Client: The target is a DUF2202 domain-containing protein from Thermococcaceae: MDMVLQLIEKYNLTDPVEGKGIGEFSNPEIQALYNQLVARGEESEIEALKVGALIEEIDIKDLEEWLSKVDNEDIKIVFENLMEGSKNHLRAFTKVLANNYGVKYSPQVLSEEEYQSIVGN

The starting nanobody, numbered sequentially, is: QVQLQESGGGLVQAGGSLRLSCAASGTIVSRTNMGWYRQAPGKERELVAGIYPGDIINYADSVKSRFTISRDNAKNTVYLQMNSLKPEDTAVYYCAAGNLFLLRRDYWGQGTQVTVSS

The predicted pose of the binder on its target:
């Protein structure tokens, strides 16, 4: 549940279209991916955590690329805060996978080095 | 410095098959959202198929069951297998790469022409 809400909030932030409801996006490619990720996450708690971790990896990578292009300092601060939140969520999801289910998450978007710098000890 | 090189287009009879290839450099296809788009004359460019990290795949309704997107991570290459081709599939096909949740397709190949004769 919380991961579905986090997905909706992130997509609404990155695709703000007036009049759109929760889980509705103007870009049909986002909509299709959102629908597939929600369906996968509903299969089990393990799958929900893996979907959450994947989404956070994608967000971190997107924000890193965006930050390299942005000149406005106020916008940079917002994106840096969003990226730190995504890193915190990635740490939390992967920690629950390991501690509660004995599942070691492997990064699917981030390089192994980037992933370990965020979640590792 | 992402570069995308398409190949495999050409002229084919209706009902025939083609396989498009997109060799990528400067990005890792298994960790990047990748897609095939097409544009027929006088039409807007449209998504044909996308392949994403986590083995997520999306097809346009018009090509479902006829087209298959795949990737070969060792060759850093994305493929579009096009079967049962129809004249309405005639278009320039483009490979594209970008980041998913800001939905920018920042990198595009030059395109490869697919012509399906009736």
């Amino acid at each position: 549940m919380d991961m579905v809400l986090q997905l909706i909030e992130k997509y609404n932030l990155t695709d703000p279209v007036e009049g759109k409801g929760i889980g509705e996006f103007s870009n049909p490619e986002i909509q299709a991916l959102y629908n597939q990720l929600v369906a996968r996450g509903e299969e089990s708690e393990i799958e929900a955590l893996k979907v959450g971790a994947l989404i956070e990896e994608i967000d971190i990578k997107d924000l890193e690329e965006w930050l390299s292009k942005v000149d406005n300092e106020d916008i940079k601060i917002v994106f840096e805060n969003l990226m730190e939140g995504s890193k915190n969520h990635l740490r939390a999801f992967t920690k629950v996978l390991a501690n509660n289910y004995g599942v070691k998450y492997s990064p699917q978007v981030l390089s192994e080095e980037e992933y370990q710098s965020i979640v590792g000890n | 410095q992402v570069q995308l090189q398409e190949s495999g287009g050409g002229l084919v009879q209706a009902g025939g098959s083609l396989r498009l290839s997109c060799a990528a450099s400067g990005t890792i296809v298994s960790r990047t959202n990748m897609g095939w788009y097409r544009q027929a004359p006088g039409k807007e460019r449209e998504l044909v198929a996308g392949i994403y990290p986590g083995d997520i795949i999306n097809y346009a309704d018009s090509v479902k069951s006829r087209f298959t997107i795949s990737r070969d991570n060792a060759k850093n290459t994305v493929y579009l297998q096009m079967n049962s081709l129809k004249p309405e599939d005639t278009a320039v096909y483009y490979c594209a790469a970008g980041n998913l949740f800001l939905l920018r397709r920042d990198y595009w190949g030059q395109g490869t022409q697919v012509t399906v004769s009736s």

Consultant: All structures and binding effects here are computed predictions, with no experimental measurements behind them.

Client: What happens with the binder changes I56H and L103Y? I56, in CDR2, rests against target L33, Q36 and L37, while L103, in CDR3, touches target I30.

Consultant: The variant ranks far worse, so the start remains the incumbent, our best design so far. No reliable pose emerges. Either ring might fit poorly where a branched aliphatic side chain sits, but their effects cannot be separated.

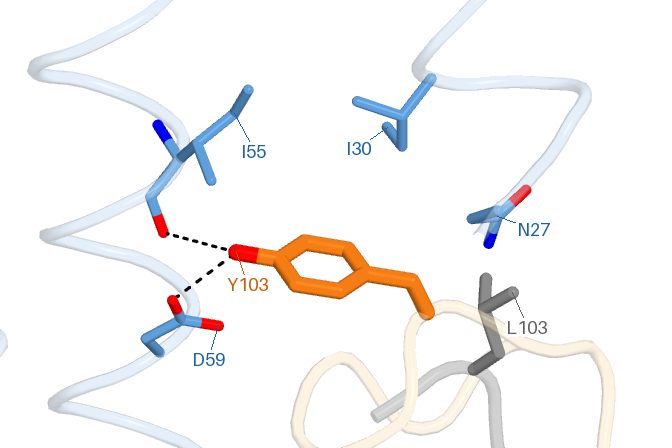
L103Y near target I30 and I55, with the old side chain gray, the new one orange and target residues blue. Only one of the repeated predictions is pictured each time, with dashes for its possible hydrogen bonds; the text follows the consensus of the predictions, so the two can differ.

Client: And F101L with R105Y, both in CDR3? F101 contacts target Y11 and I58, and its backbone hydrogen-bonds to D62. R105 forms a salt bridge with target E29.

Consultant: Predicted binding is essentially unchanged. L101 loses target Y11 but keeps I58 and the backbone bond, while Y105 hydrogen-bonds to target E29. Added packing elsewhere, on target A32 and L33, may offset the losses.

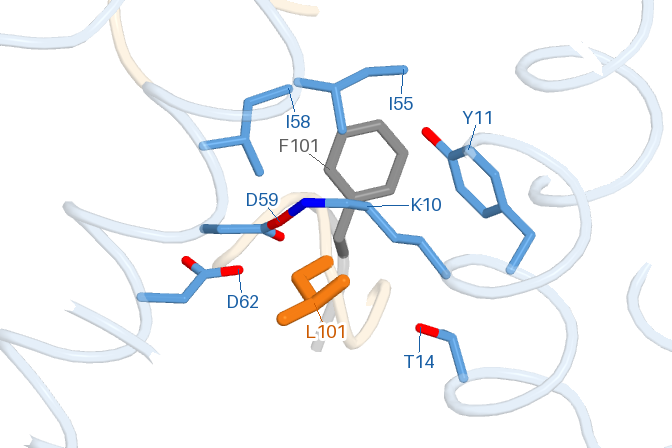
F101L near target Y11, I58 and D62.

Client: What about I56P alone, at the position touching target L33, Q36 and L37?

Consultant: It is predicted to weaken binding, and the pose is uncertain. Proline may cover that largely hydrophobic patch poorly or distort the backbone.

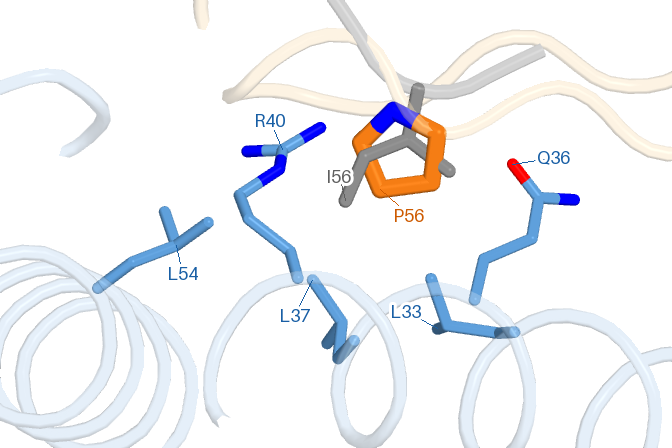
I56P near target L33, Q36 and L37.

Client: Suppose F101W joins D106N. F101 lies against target Y11 and I58; D106, in CDR3, pairs with target K69 but sits near the like-charged E65.

Consultant: The ranking hardly moves. W101 adds target L33 and a hydrogen bond to D59, while N106 has no lasting contact. Removing both an attraction and a repulsion may roughly cancel out.

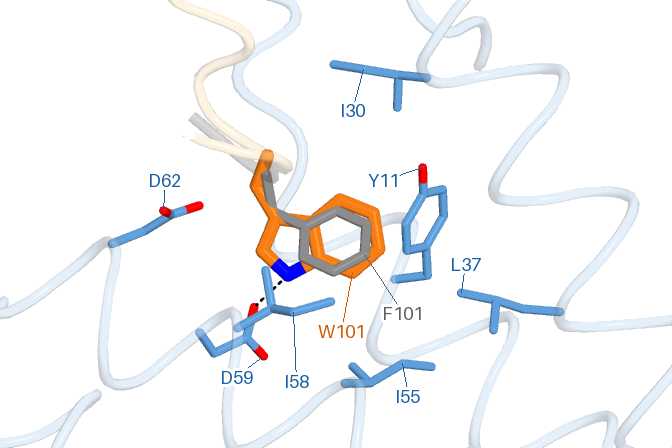
F101W near target Y11, I58, D59 and D62.

Client: In CDR1, R31 touches target V109 and hydrogen-bonds to the backbone of L110. How does R31L fare?

Consultant: It is computed to be unfavorable, with no trustworthy pose. Leucine's side chain cannot donate hydrogen bonds, which this target loop probably needs.

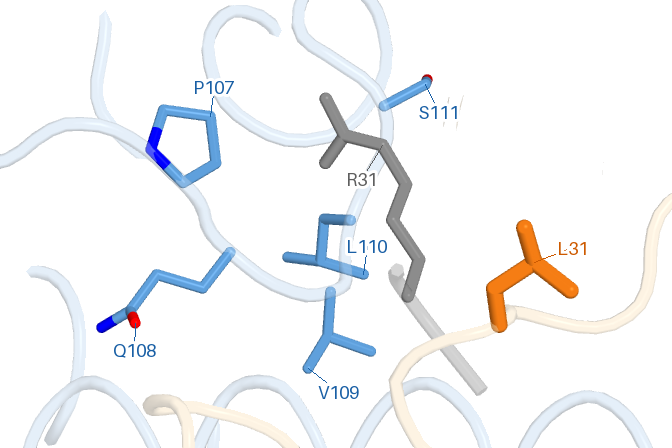
R31L overlaid on the earlier design's pose, near target V109 and L110.

Client: In CDR2, Y52 hydrogen-bonds to target E29 and packs against both E29 and L33. What does Y52N do?

Consultant: The variant is predicted to bind much more weakly and cannot be placed confidently. Asparagine likely lacks tyrosine's reach and broad packing surface.

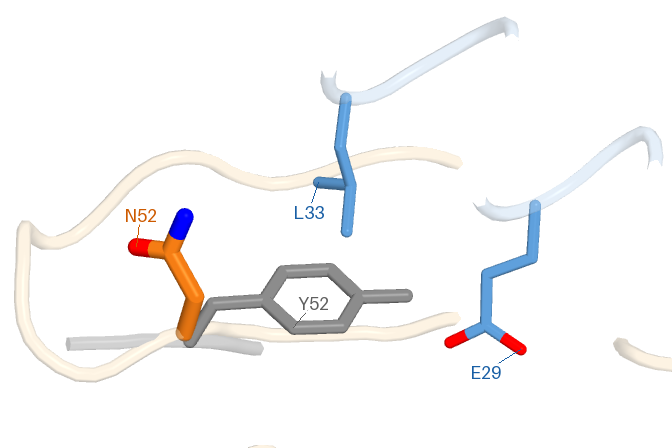
Y52N overlaid on the earlier design's pose, near target E29 and L33.

Client: Next is I56L with R104D. I56 covers target L33, Q36 and L37, and R104, in CDR3, lies near the similarly positive target K69.

Consultant: This pair is predicted to strengthen binding and becomes the incumbent. L56 keeps the same partners, D104 makes no stable contact, and binder F101 shifts from target I58 to W66. Relief of charge repulsion is plausible, as is a better leucine fit, but neither change is isolated.

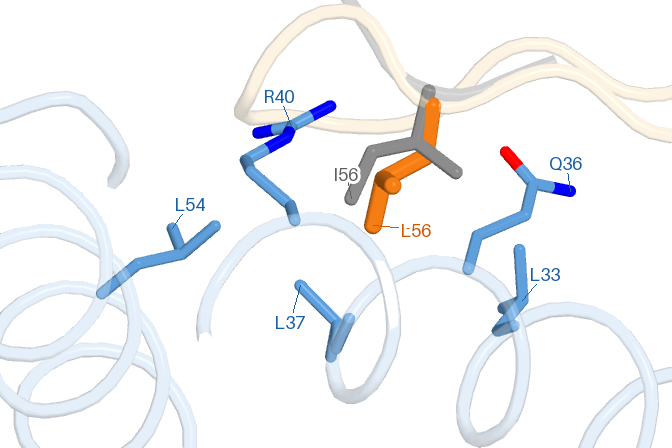
I56L near target L33, Q36 and L37.

Client: What if Y52, the partner of target E29 and L33, undergoes Y52D?

Consultant: That ranks far worse, without a dependable pose. Aspartate gives up the ring and would presumably be repelled by target E29.

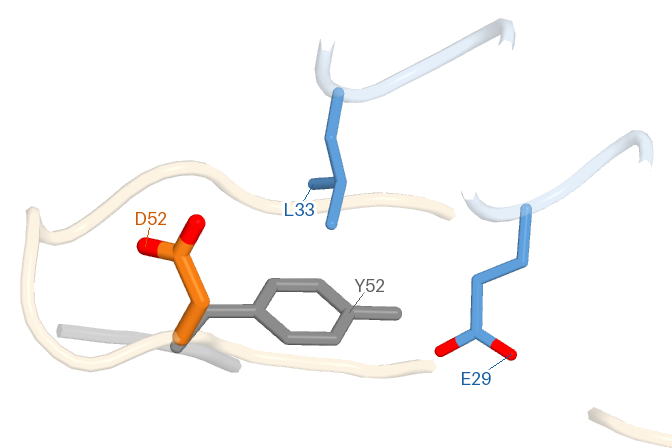
Y52D overlaid on the earlier design's pose, near target E29 and L33.

Client: In CDR3, L100 now touches target I58 and V109. How about L100I?

Consultant: It ranks level with the incumbent. I100 retains only target I58, while binder F101 regains I58 but loses W66 and its backbone bond to D62. The loop seems to trade contacts without net benefit.

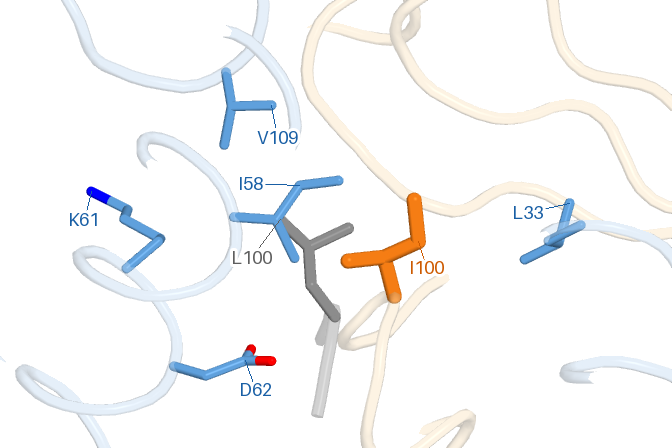
L100I near target I58, D62 and V109.

Client: Consider F101G with L103P. F101 contacts target D62 and W66, and L103 lies against target E29 and I30.

Consultant: Together they are computed to be unfavorable. G101 only grazes target W66, P103 has no persistent partner, and binder L100 leaves target I58. Lost packing probably outweighs a regained salt bridge between binder D106 and target K69.

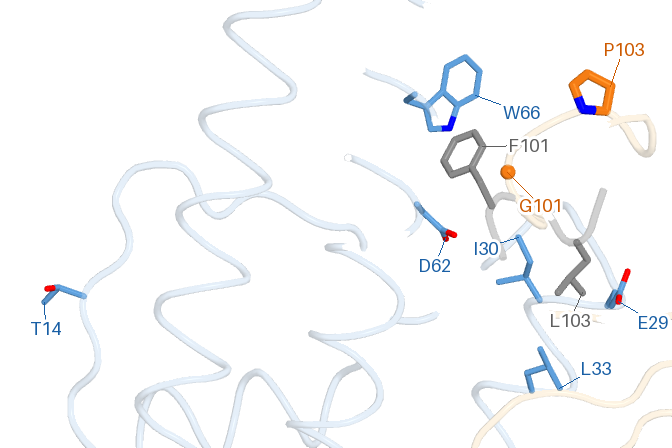
F101G and L103P near target E29, I30, D62 and W66.

Client: And L56A with F101A? L56 meets target L33, Q36 and L37; F101 meets target D62 and W66.

Consultant: Predicted binding weakens sharply, and no convincing pose remains. Trimming both side chains likely removes too much buried surface, though each one's share is unknown.

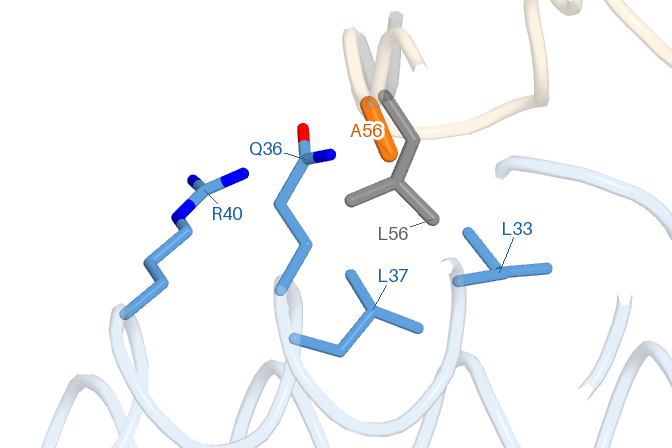
L56A near target L33, Q36 and L37.

Client: Binder N58, in CDR2, just brushes target E29 and A32. What comes of N58Q?

Consultant: It ranks worse. The longer glutamine packs against target E29, so the contacts offer no clear explanation.

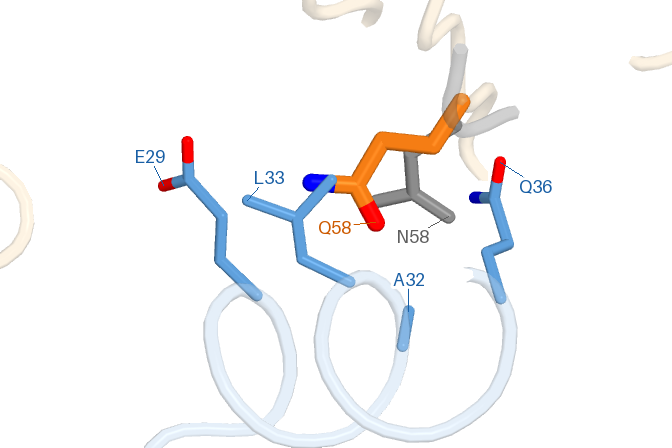
N58Q near target E29 and A32.

Client: Take L100P with L103S. L100 contacts target I58 and V109, and L103 contacts target E29 and I30.

Consultant: This variant is predicted to bind more weakly. P100 moves to target E29, S103 holds no regular contact, and binder F101 loses its backbone bond to target D62. The pair appears to rearrange CDR3, at the cost of covering target I30.

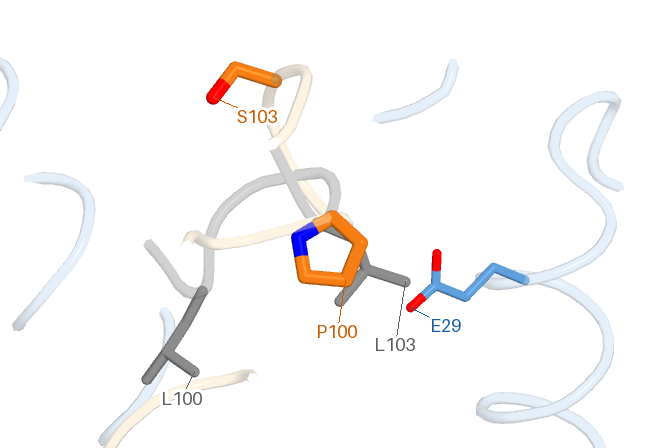
L100P and L103S near target E29, with the old binder overlaid on the new pose.

Client: What about L100N, replacing that same leucine against target I58 and V109?

Consultant: It is computed to be favorable and becomes the incumbent, keeping I56L and R104D. N100 only skims target D62 and E65. Binder F101 returns from target W66 to I58, and binder N99 loses a hydrogen bond to target E65. A polar residue may suit this acidic edge, but the contacts do not fully explain the gain.

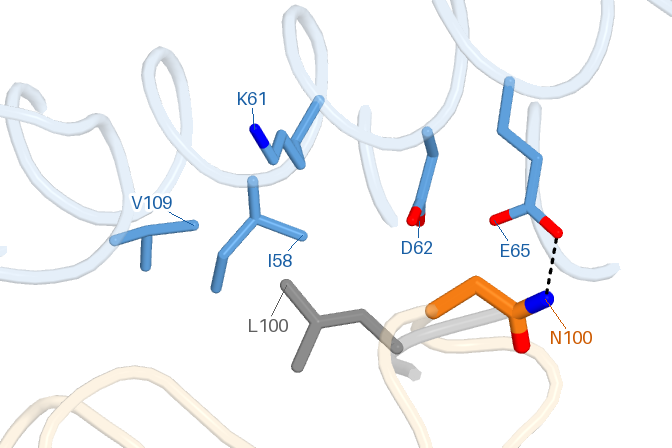
L100N near target I58, D62 and E65.

Client: How do R31L and F101E fare together? R31 now hydrogen-bonds to the backbone of target P107 and L110, while F101 packs against target I58 and D62.

Consultant: They rank far worse, with the pose unresolved. R31L is already computed to be unfavorable alone, and glutamate beside target D62 could add repulsion.

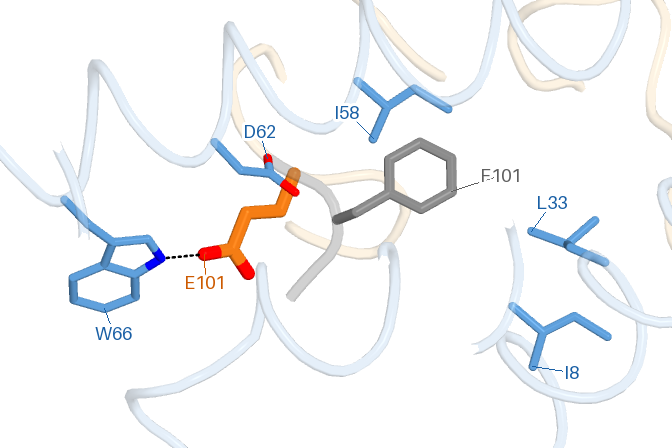
F101E near target I58 and D62.

Client: L102, in CDR3, has no consistent target contact in the incumbent. What does L102W do?

Consultant: It leaves predicted binding about the same. W102 reaches target I30 and binder G54 gains a backbone bond to target Q108, but binder F101 loses its bond to target D62. These may balance.

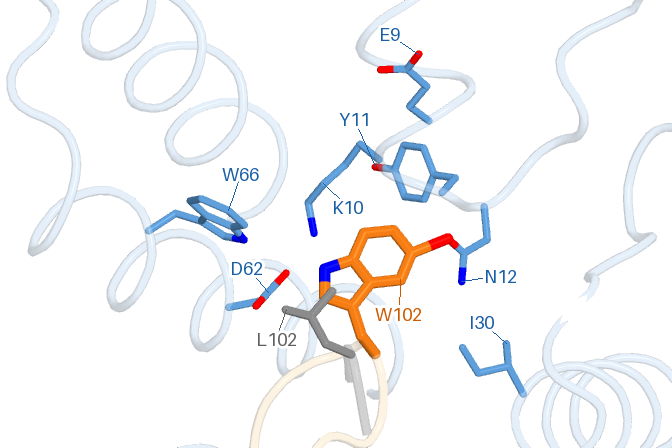
L102W near target I30, D62 and W66.

Client: What about F101L and R105Y on this incumbent? F101 touches target I58 and D62, and R105 pairs with target E29.

Consultant: Here the pair ranks worse. L101 keeps target I58 and the backbone bond but stops packing against D62; Y105 replaces the salt bridge with a hydrogen bond. The extra packing seen earlier does not appear, which may explain the difference.

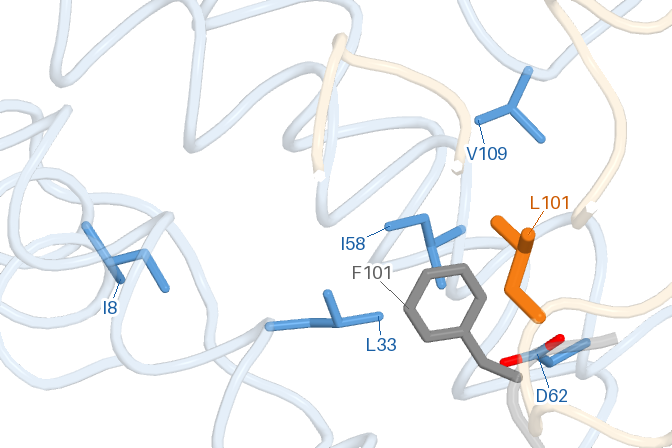
F101L near target I58 and D62.

Client: In CDR2, the backbone of G54 hydrogen-bonds to target R40. What is the effect of G54R?

Consultant: It is predicted to weaken binding greatly, and no credible pose is found. Arginine probably crowds this close approach and brings positive charge near target R40.

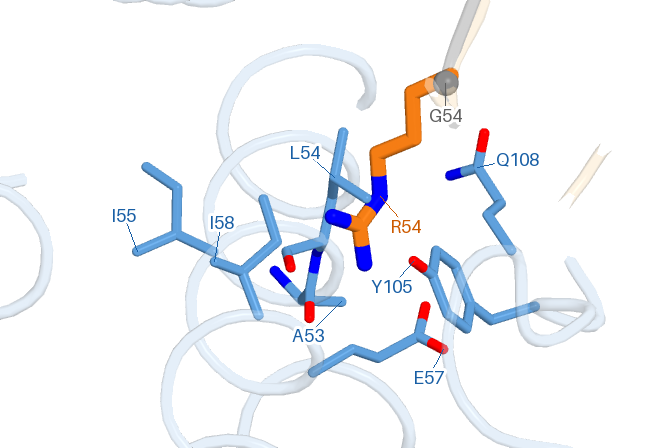
G54R overlaid on the earlier design's pose, near target L54, I58 and Q108.

Client: Which design is best overall?

Consultant: The one carrying I56L, L100N and R104D. It ranks far better than the start, with moderate confidence in its predicted interface: QVQLQESGGGLVQAGGSLRLSCAASGTIVSRTNMGWYRQAPGKERELVAGIYPGDLINYADSVKSRFTISRDNAKNTVYLQMNSLKPEDTAVYYCAAGNNFLLDRDYWGQGTQVTVSS

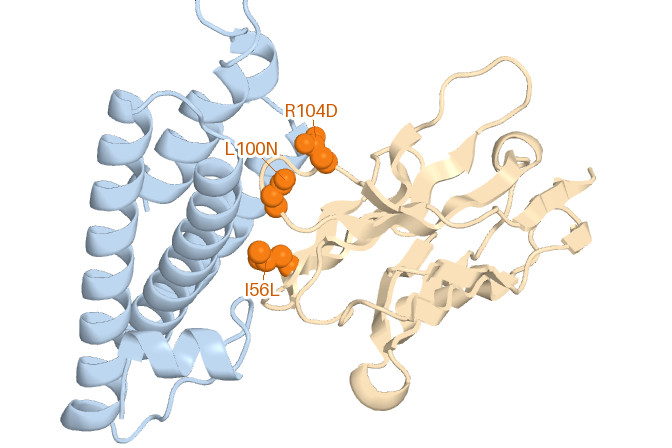
The final complex, with the target pale blue, the binder pale orange and side chains differing from the start as orange spheres.

Client: What does this target want from a binder?

Consultant: The predictions favor tyrosine at binder position 52, against target E29 and L33, and arginine at 31, bonding to the backbone of target P107 and L110. They favor glycine at 54 near target R40 and a branched hydrophobe at 56 against target Q36 and L37.

In CDR3, the favored pattern is a large hydrophobe at 101 against target I58, leucine at 103 over target I30, and arginine at 105 paired with target E29. Asparagine is preferred at 100. Aspartate at 104 removes a like charge near target K69, though its predicted benefit is seen only alongside I56L.

The predictions argue against short polar residues at 52, leucine at 31, arginine at 54, proline at 56 and glutamine at 58, and against combinations that strip the hydrophobic side chains from 56, 101 or 103.